Q: How does an antibody grip a surface where charged side chains, which are costly to strip of water, lie beside greasy ones? The target posing this problem is a carrier domain-containing protein.

Target sequence: MTAPLPDALDDLVLRHVAAALGIAPADVDPTGDLAGLGLGSVQVLALLGDLEDALGVDLDPEAVVDNPTPRALAEHLRSVVDVPGTAA

Starting antibody Fv: VH: QVQLVQSGAEVKKPGASVKVSCKASGYTFIESALHWVRQAPGQGLEWMGRIITVFGVAKYAPRLQDRVTMTRDTSTSTVYMELSSLRSEDTAVYYCARLAKSPKYDDYWGQGTTVTVSS VL: DVVMTQSPLSLPVTLGQPASISCKSSQSLVSSAGKTRLNWFQQRPGQSPRRLIYEASNRASGVPDRFSGSGSGTDFTLKISRVEAEDVGVYYCMQHLNGTATFGQGTRLEIK

The two are predicted to dock like this:
Amino acid sequence: MTAPLPDALDDLVLRHVAAALGIAPADVDPTGDLAGLGLGSVQVLALLGDLEDALGVDLDPEAVVDNPTPRALAEHLRSVVDVPGTAA
Amino acid sequence: QVQLVQSGAEVKKPGASVKVSCKASGYTFIESALHWVRQAPGQGLEWMGRIITVFGVAKYAPRLQDRVTMTRDTSTSTVYMELSSLRSEDTAVYYCARLAKSPKYDDYWGQGTTVTVSS
Amino acid sequence: DVVMTQSPLSLPVTLGQPASISCKSSQSLVSSAGKTRLNWFQQRPGQSPRRLIYEASNRASGVPDRFSGSGSGTDFTLKISRVEAEDVGVYYCMQHLNGTATFGQGTRLEIK
Repeated sequence: MTAPLPDALDDLVLRHVAAALGIAPADVDPTGDLAGLGLGSVQVLALLGDLEDALGVDLDPEAVVDNPTPRALAEHLRSVVDVPGTAA
Repeated sequence: QVQLVQSGAEVKKPGASVKVSCKASGYTFIESALHWVRQAPGQGLEWMGRIITVFGVAKYAPRLQDRVTMTRDTSTSTVYMELSSLRSEDTAVYYCARLAKSPKYDDYWGQGTTVTVSS
Repeated sequence: DVVMTQSPLSLPVTLGQPASISCKSSQSLVSSAGKTRLNWFQQRPGQSPRRLIYEASNRASGVPDRFSGSGSGTDFTLKISRVEAEDVGVYYCMQHLNGTATFGQGTRLEIK
């Protein structure tokens, strides 16, 4: 089960994957392998760059290799950025 | 079409706080982090910090981290920078900016907000 | 924290002559993806800063080809092959690695 804020990050990832595929975000299978969804390696690296811009961080290219689905990648990104904690 | 529109000039006394707003338009707000950069008269650019708009999580320059807070409101596509315990050396123009890492995106700067701290 | 050091801080140049600005970083600016996160900005009098160079050596869109960047790791150079009157302003290097940014002190370019 996801916390309330994971929807925003999941949505961000799905939108960028959808844009790369030329389809609506609702049509992206969040559990489908990115290569199996039709993204080539150049498109996957471009996707990573877009996420770096959105999140203000540098991302390890192995993040996509180790987290090859939209859902897995979103969960990984949550661990990489400063996740909102209980302290302000 | 991308615009960053900041709140108006402020005059403050030492010890006060200031909160500057930056309203973004022309792009999807959560798709880019926003930065705050200031420039004192006749001085160079000083990065103050940035906020990741999708989470509302900020990272601050170490020199300012005890006095600066950055927040955002996704419903109004607005980020805020608050600087407390103001001193005369905080007199500067304060910019919000979208600073791209990817060559796919351009940089955009707000028009700047002059904050004057004087007794 | 990353310290960015520029030299010179003041650079008077004759119109049509080359200019060169050095920037040194206290640590490597190469990301885990192998990208060099060094940028050059130009600030003309009374204007917002404008990115000239990204990733150490790539010109941003609309930047004249008389501007070039070079360097790697910790040592970087911005060159202007032929200075024009419109190039007057302050030039900043900026690191943008690991979620933070740091500007150099700035180099004020003036026409002699």

A: It has to give the charges partners while fitting against the nonpolar parts. This site spans helices and loops, and it is mostly acidic, with a basic spot and a hydrophobic patch. The structures and all shifts in binding discussed here come from prediction, not measurement. HC and LC mark residues of the antibody's heavy and light chains, each numbered sequentially, and unmarked residues belong to the target.

Q: The first mutant is LC A33S, in CDR-L1, where the alanine rests against the target's Pro61. What does adding a hydroxyl do?

A: It is predicted to leave binding about the same. Serine also rests on Pro61, and its hydroxyl apparently finds nothing more to do. The parent sequence, meaning the best design so far, stays as it is.

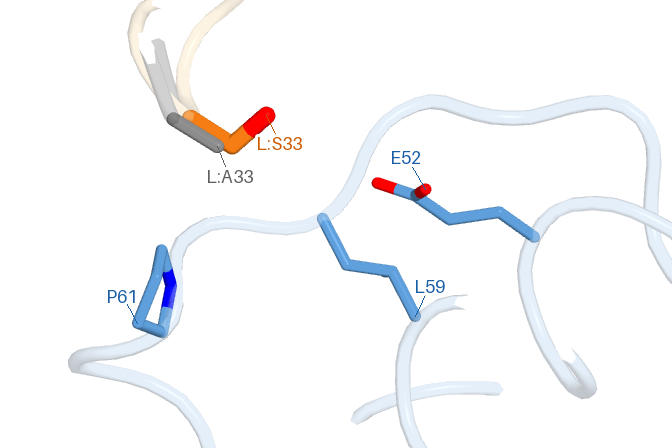
LC A33S near target Glu52, Leu59 and Pro61, with the old side chain gray, the new one orange and target residues blue. In every panel, a dashed line is a polar contact in that particular model; the text follows the consensus of the predictions, so the two can differ.

Q: In CDR-H1, HC Glu31 forms a salt bridge with Arg15, on a target helix. What about shortening it with E31D?

A: That is predicted to strengthen binding greatly, and the mutant becomes the parent sequence. Aspartate keeps the salt bridge, packs against and hydrogen-bonds to His16, and adds a backbone-to-backbone hydrogen bond with Ala54. Having one methylene fewer probably lets the loop sit closer while still pairing the charges.

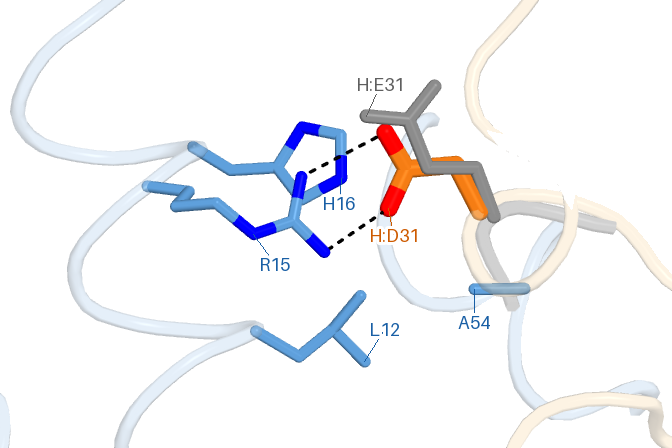
HC E31D with target Leu12, Arg15, His16 and Ala54.

Q: So HC Asp31 engages Arg15, His16 and Ala54. How does D31Y fare?

A: Tyrosine is predicted to weaken binding severely. No reliable pose emerges, so its contacts are unknown, though the lost charge and added bulk are plausible causes.

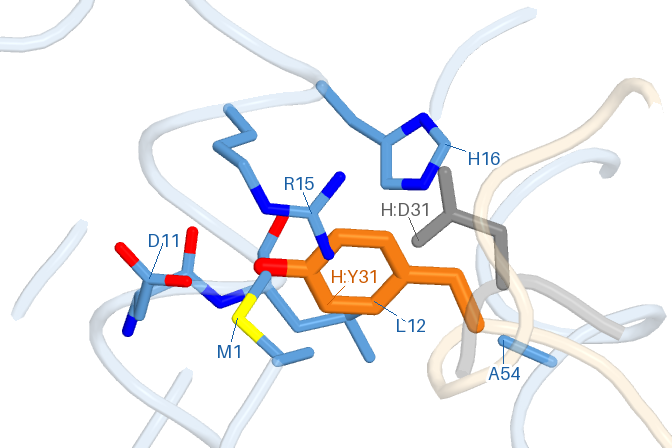
HC D31Y laid onto the parent's pose, near target Leu12, Arg15, His16 and Ala54.

Q: And HC D31H, which offers those same three partners a smaller, polar ring?

A: Again the prediction is much weaker binding, with no trustworthy placement of the antibody. Histidine can form hydrogen bonds, but presumably cannot stand in for a compact anion beside arginine. Aspartate stays.

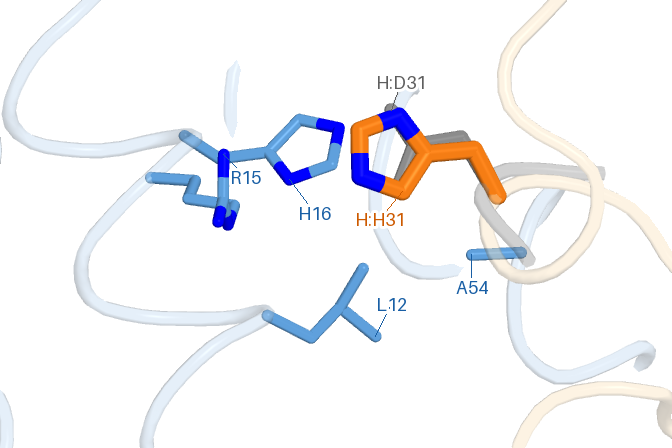
HC D31H with target Leu12, Arg15, His16 and Ala54.

Q: HC Lys104, in CDR-H3, makes a salt bridge with Asp50. What follows from K104F?

A: Predicted binding hardly moves, and lysine is retained. Phenylalanine gives up the salt bridge and lies against Ala46 instead, so the new packing may roughly repay the loss.

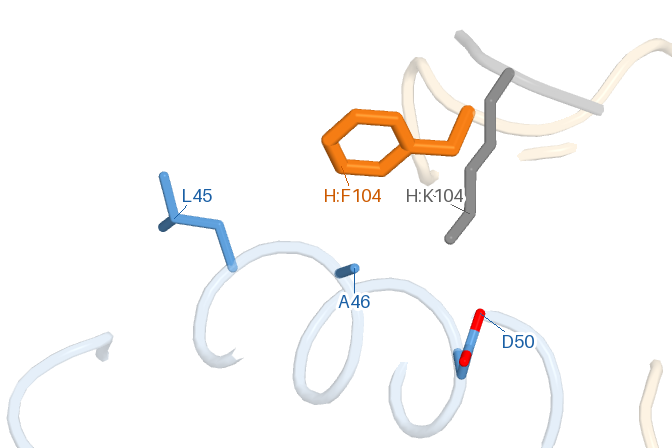
HC K104F with target Leu45, Ala46 and Asp50.

Q: Back in CDR-H1, HC Ser32 only grazes Asp53 and Ala54. What does S32F do?

A: This substitution is predicted to strengthen binding, and it joins the parent sequence. The ring packs against Asp53, although HC Lys101 loses its packing with Glu52. Phenylalanine likely covers helix surface that serine is too small to reach.

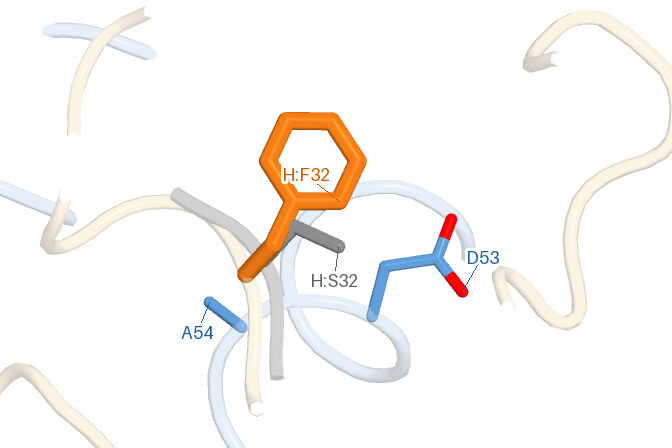
HC S32F with target Asp53 and Ala54.

Q: LC Ala33 still sits against Pro61. Suppose it gains a branch, as in A33V?

A: Binding is predicted to weaken, so alanine remains. Valine touches Asp60 as well as Pro61, but a backbone hydrogen bond between LC Gly99 and Gly56 disappears. The branch may nudge the light chain out of position in a way that the smaller serine does not.

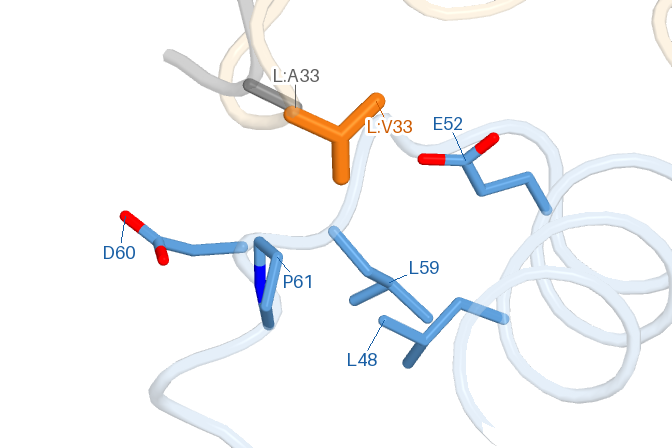
LC A33V with target Glu52, Leu59, Asp60 and Pro61.

Q: HC Phe55, in CDR-H2, lies on the hydrophobic patch of Leu9, Leu55 and Val81. What happens with F55V?

A: Valine is predicted to strengthen binding and is carried forward. It keeps only the Leu9 contact, while HC Val57 leaves Pro84 and LC Gly99 loses its bond to Gly56. However, HC Lys101 now packs against the target's Glu52, Gly56 and Val57, so removing the ring may let CDR-H3 settle more closely. It also suggests that losing the LC Gly99 bond is an incomplete explanation for LC A33V.

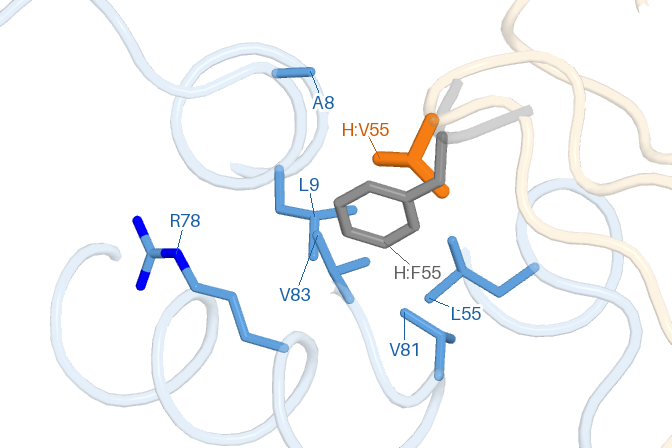
HC F55V with target Ala8, Leu9, Leu55 and Val81.

Q: In this parent sequence, HC Asp31 still bonds with Arg15, His16 and Ala54. What is the effect of D31V?

A: It is predicted to weaken binding and is set aside. Valine keeps the backbone bond to Ala54 and leans on His16, and HC Val54 picks up Leu12. That packing seems too little to replace the Arg15 salt bridge and the His16 hydrogen bond.

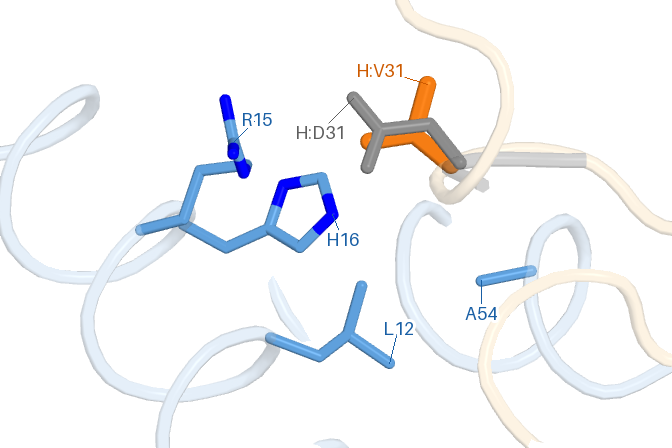
HC D31V with target Leu12, Arg15, His16 and Ala54.

Q: HC Arg50, in CDR-H2, just brushes Leu55 and Gly56. What if R50G removes the side chain?

A: No real change in binding is predicted, so arginine stays. Glycine has no lasting contact with the target, while HC Val54 meets Leu12 and LC Gly99 regains its backbone bond to Gly56. The arginine probably contributes little directly.

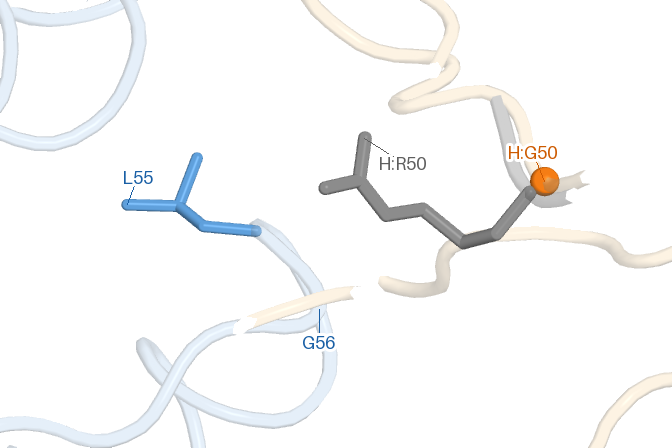
HC R50G with target Leu55 and Gly56.

Q: HC D31Q puts an amide where the aspartate meets Arg15, His16 and Ala54. How does that compare?

A: Glutamine is predicted to weaken binding, leaving the parent sequence in place. It packs against His16 and keeps the Ala54 backbone bond, but both side-chain bonds are gone. New contacts from HC Val54 to Leu12 and HC Val55 to Leu5 do not compensate. Together with glutamate, this suggests that both charge and length matter here.

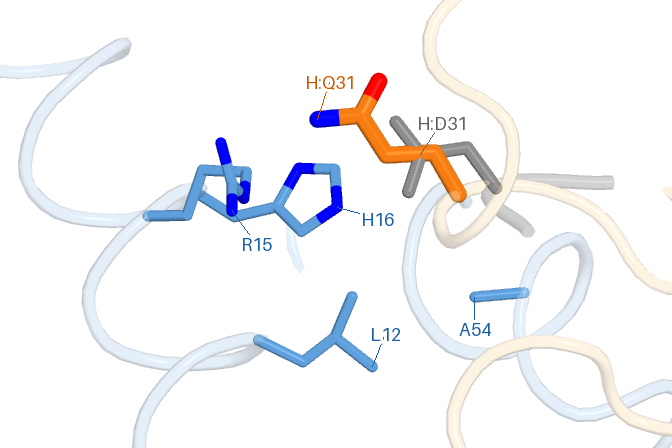
HC D31Q with target Leu12, Arg15, His16 and Ala54.

Q: HC Ile52, in CDR-H2, nestles against Leu55 and Val81. What about I52W?

A: A large loss of binding is predicted, and isoleucine is kept. The mutant has no dependable pose to inspect, but the indole may simply be too big for the space.

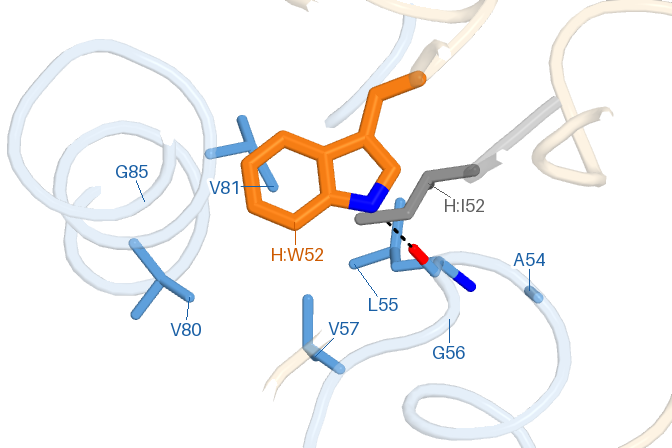
HC I52W with target Ala54, Leu55, Val57 and Val81.

Q: Does LC A33S, at the alanine touching Pro61, behave any differently in the current parent sequence?

A: Once more, binding is predicted to stay level, and the substitution is not adopted. Serine holds the Pro61 contact, and HC Val54 gains one with Leu12. Either small side chain seems to fit.

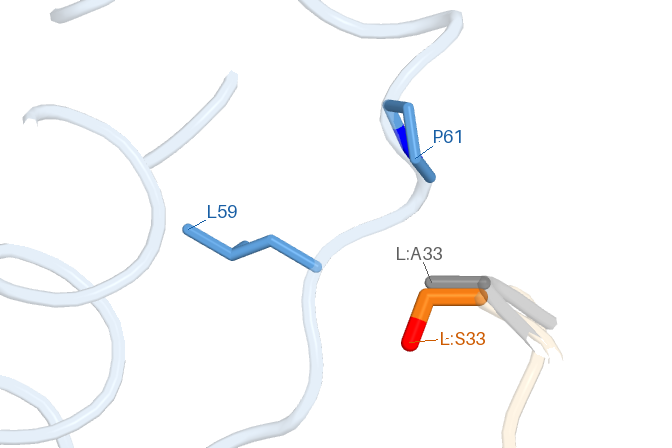
LC A33S with target Leu59 and Pro61.

Q: Its neighbor LC Ser32 lies against Asp60, in a target loop. What does S32T bring?

A: Essentially the same predicted binding. Threonine makes only glancing contact with Asp60, which suggests that this packing is worth little.

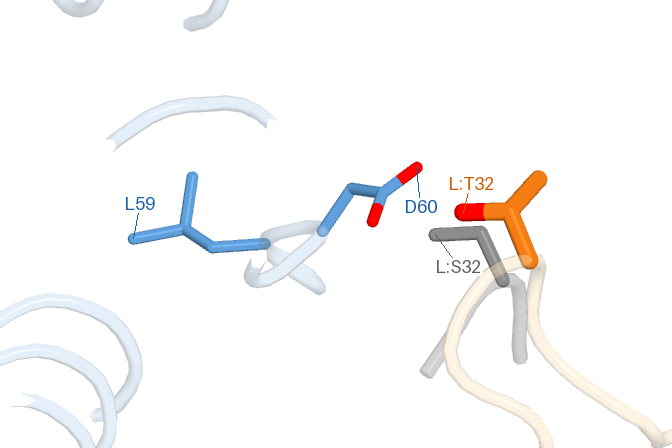
LC S32T with target Leu59 and Asp60.

Q: And if that serine beside Asp60 becomes a ring, in LC S32H?

A: Histidine is predicted to make little difference to binding, so serine stays. The ring rests on Asp60, while LC Arg37 loses its packing against Asp58. This position probably lies at a tolerant edge of the interface.

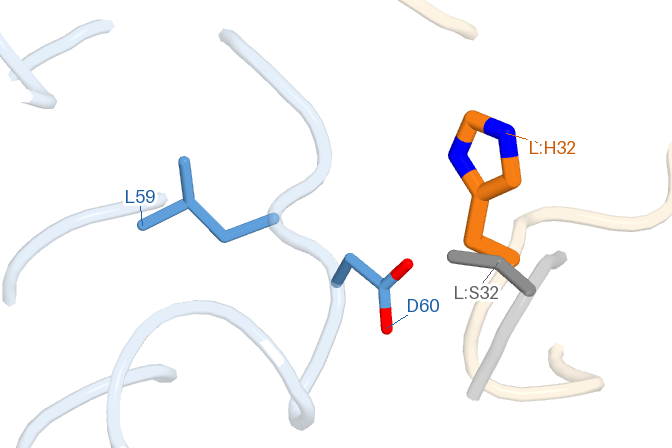
LC S32H with target Leu59 and Asp60.

Q: In CDR-H3, HC Ser102 hydrogen-bonds to Asp53 through its backbone. How does S102P turn out?

A: It is predicted neither to strengthen nor to weaken binding appreciably, and the parent sequence stands. Proline, which has no backbone NH, makes no persistent target contact, and HC Lys101 stops packing against Glu52, Gly56 and Val57. In exchange, HC Ala100 touches Asp53, and HC Arg50 and HC Lys101 hydrogen-bond to the backbones of Gly56 and Gly49, respectively. The gains and losses appear to cancel.

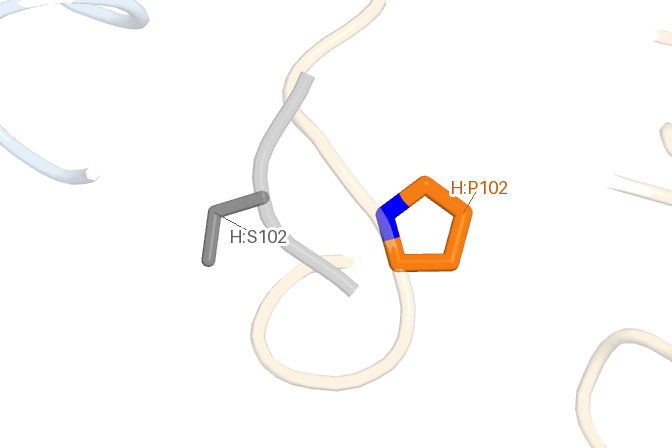
HC S102P, with the parent antibody laid onto the mutant's pose.

Q: What about HC I52Y, replacing the isoleucine that contacts Leu55 and Val81?

A: That is predicted to weaken binding sharply. Tyrosine keeps both contacts and adds the target's Val57, while HC Val54 reaches Leu9 and HC Ser102 gains a hydrogen bond to Asp53. But HC Asp31 loses its hydrogen bonds to His16 and Ala54, and HC Ala33 loses its backbone bond to Asp53. The ring likely levers CDR-H1 away from the target, and crowding would fit the tryptophan result too.

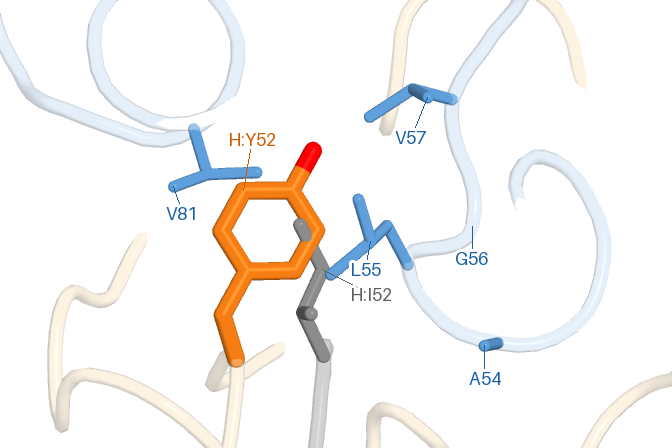
HC I52Y with target Ala54, Leu55, Val57 and Val81.

Q: Which design comes out best overall?

A: The one carrying HC E31D, S32F and F55V, which is predicted to bind far more strongly than the starting antibody.

Its sequence: VH: QVQLVQSGAEVKKPGASVKVSCKASGYTFIDFALHWVRQAPGQGLEWMGRIITVVGVAKYAPRLQDRVTMTRDTSTSTVYMELSSLRSEDTAVYYCARLAKSPKYDDYWGQGTTVTVSS VL: DVVMTQSPLSLPVTLGQPASISCKSSQSLVSSAGKTRLNWFQQRPGQSPRRLIYEASNRASGVPDRFSGSGSGTDFTLKISRVEAEDVGVYYCMQHLNGTATFGQGTRLEIK

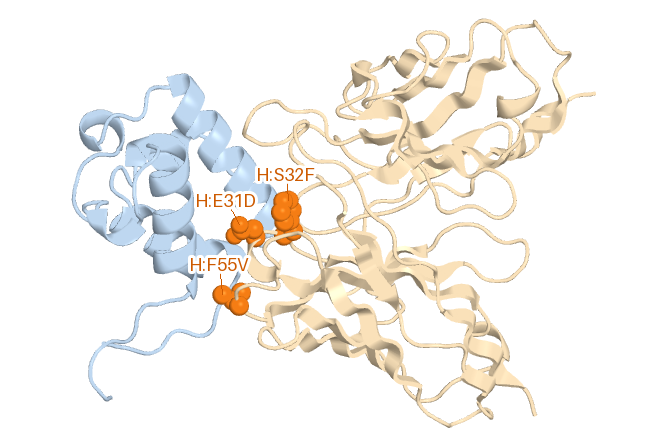
The whole final complex, with the target pale blue, the antibody pale orange and the side chains that differ from the start as orange spheres.

Q: What, then, does this target want from a binder?

A: The predictions favor a close-fitting CDR-H1: aspartate at HC 31 for Arg15 and His16, phenylalanine at HC 32 over Asp53, and backbone hydrogen bonds to Asp53 and Ala54. On the hydrophobic patch they favor modest aliphatic side chains, with isoleucine at HC 52 and valine at HC 55.

In the modelled complex, basic residues meet the acidic stretch. HC Lys101 pairs with Asp58, LC Lys35 with Glu52, and LC Arg37 with both, although no mutant tests them directly. HC Lys104 pairs with Asp50 but appears replaceable, and HC 50, HC 102 and LC 32 also tolerate the substitutions tried.

The predictions argue against neutral or longer residues at HC 31, especially rings, against large aromatics at HC 52, and against valine's branching at LC 33, where alanine or serine suffices.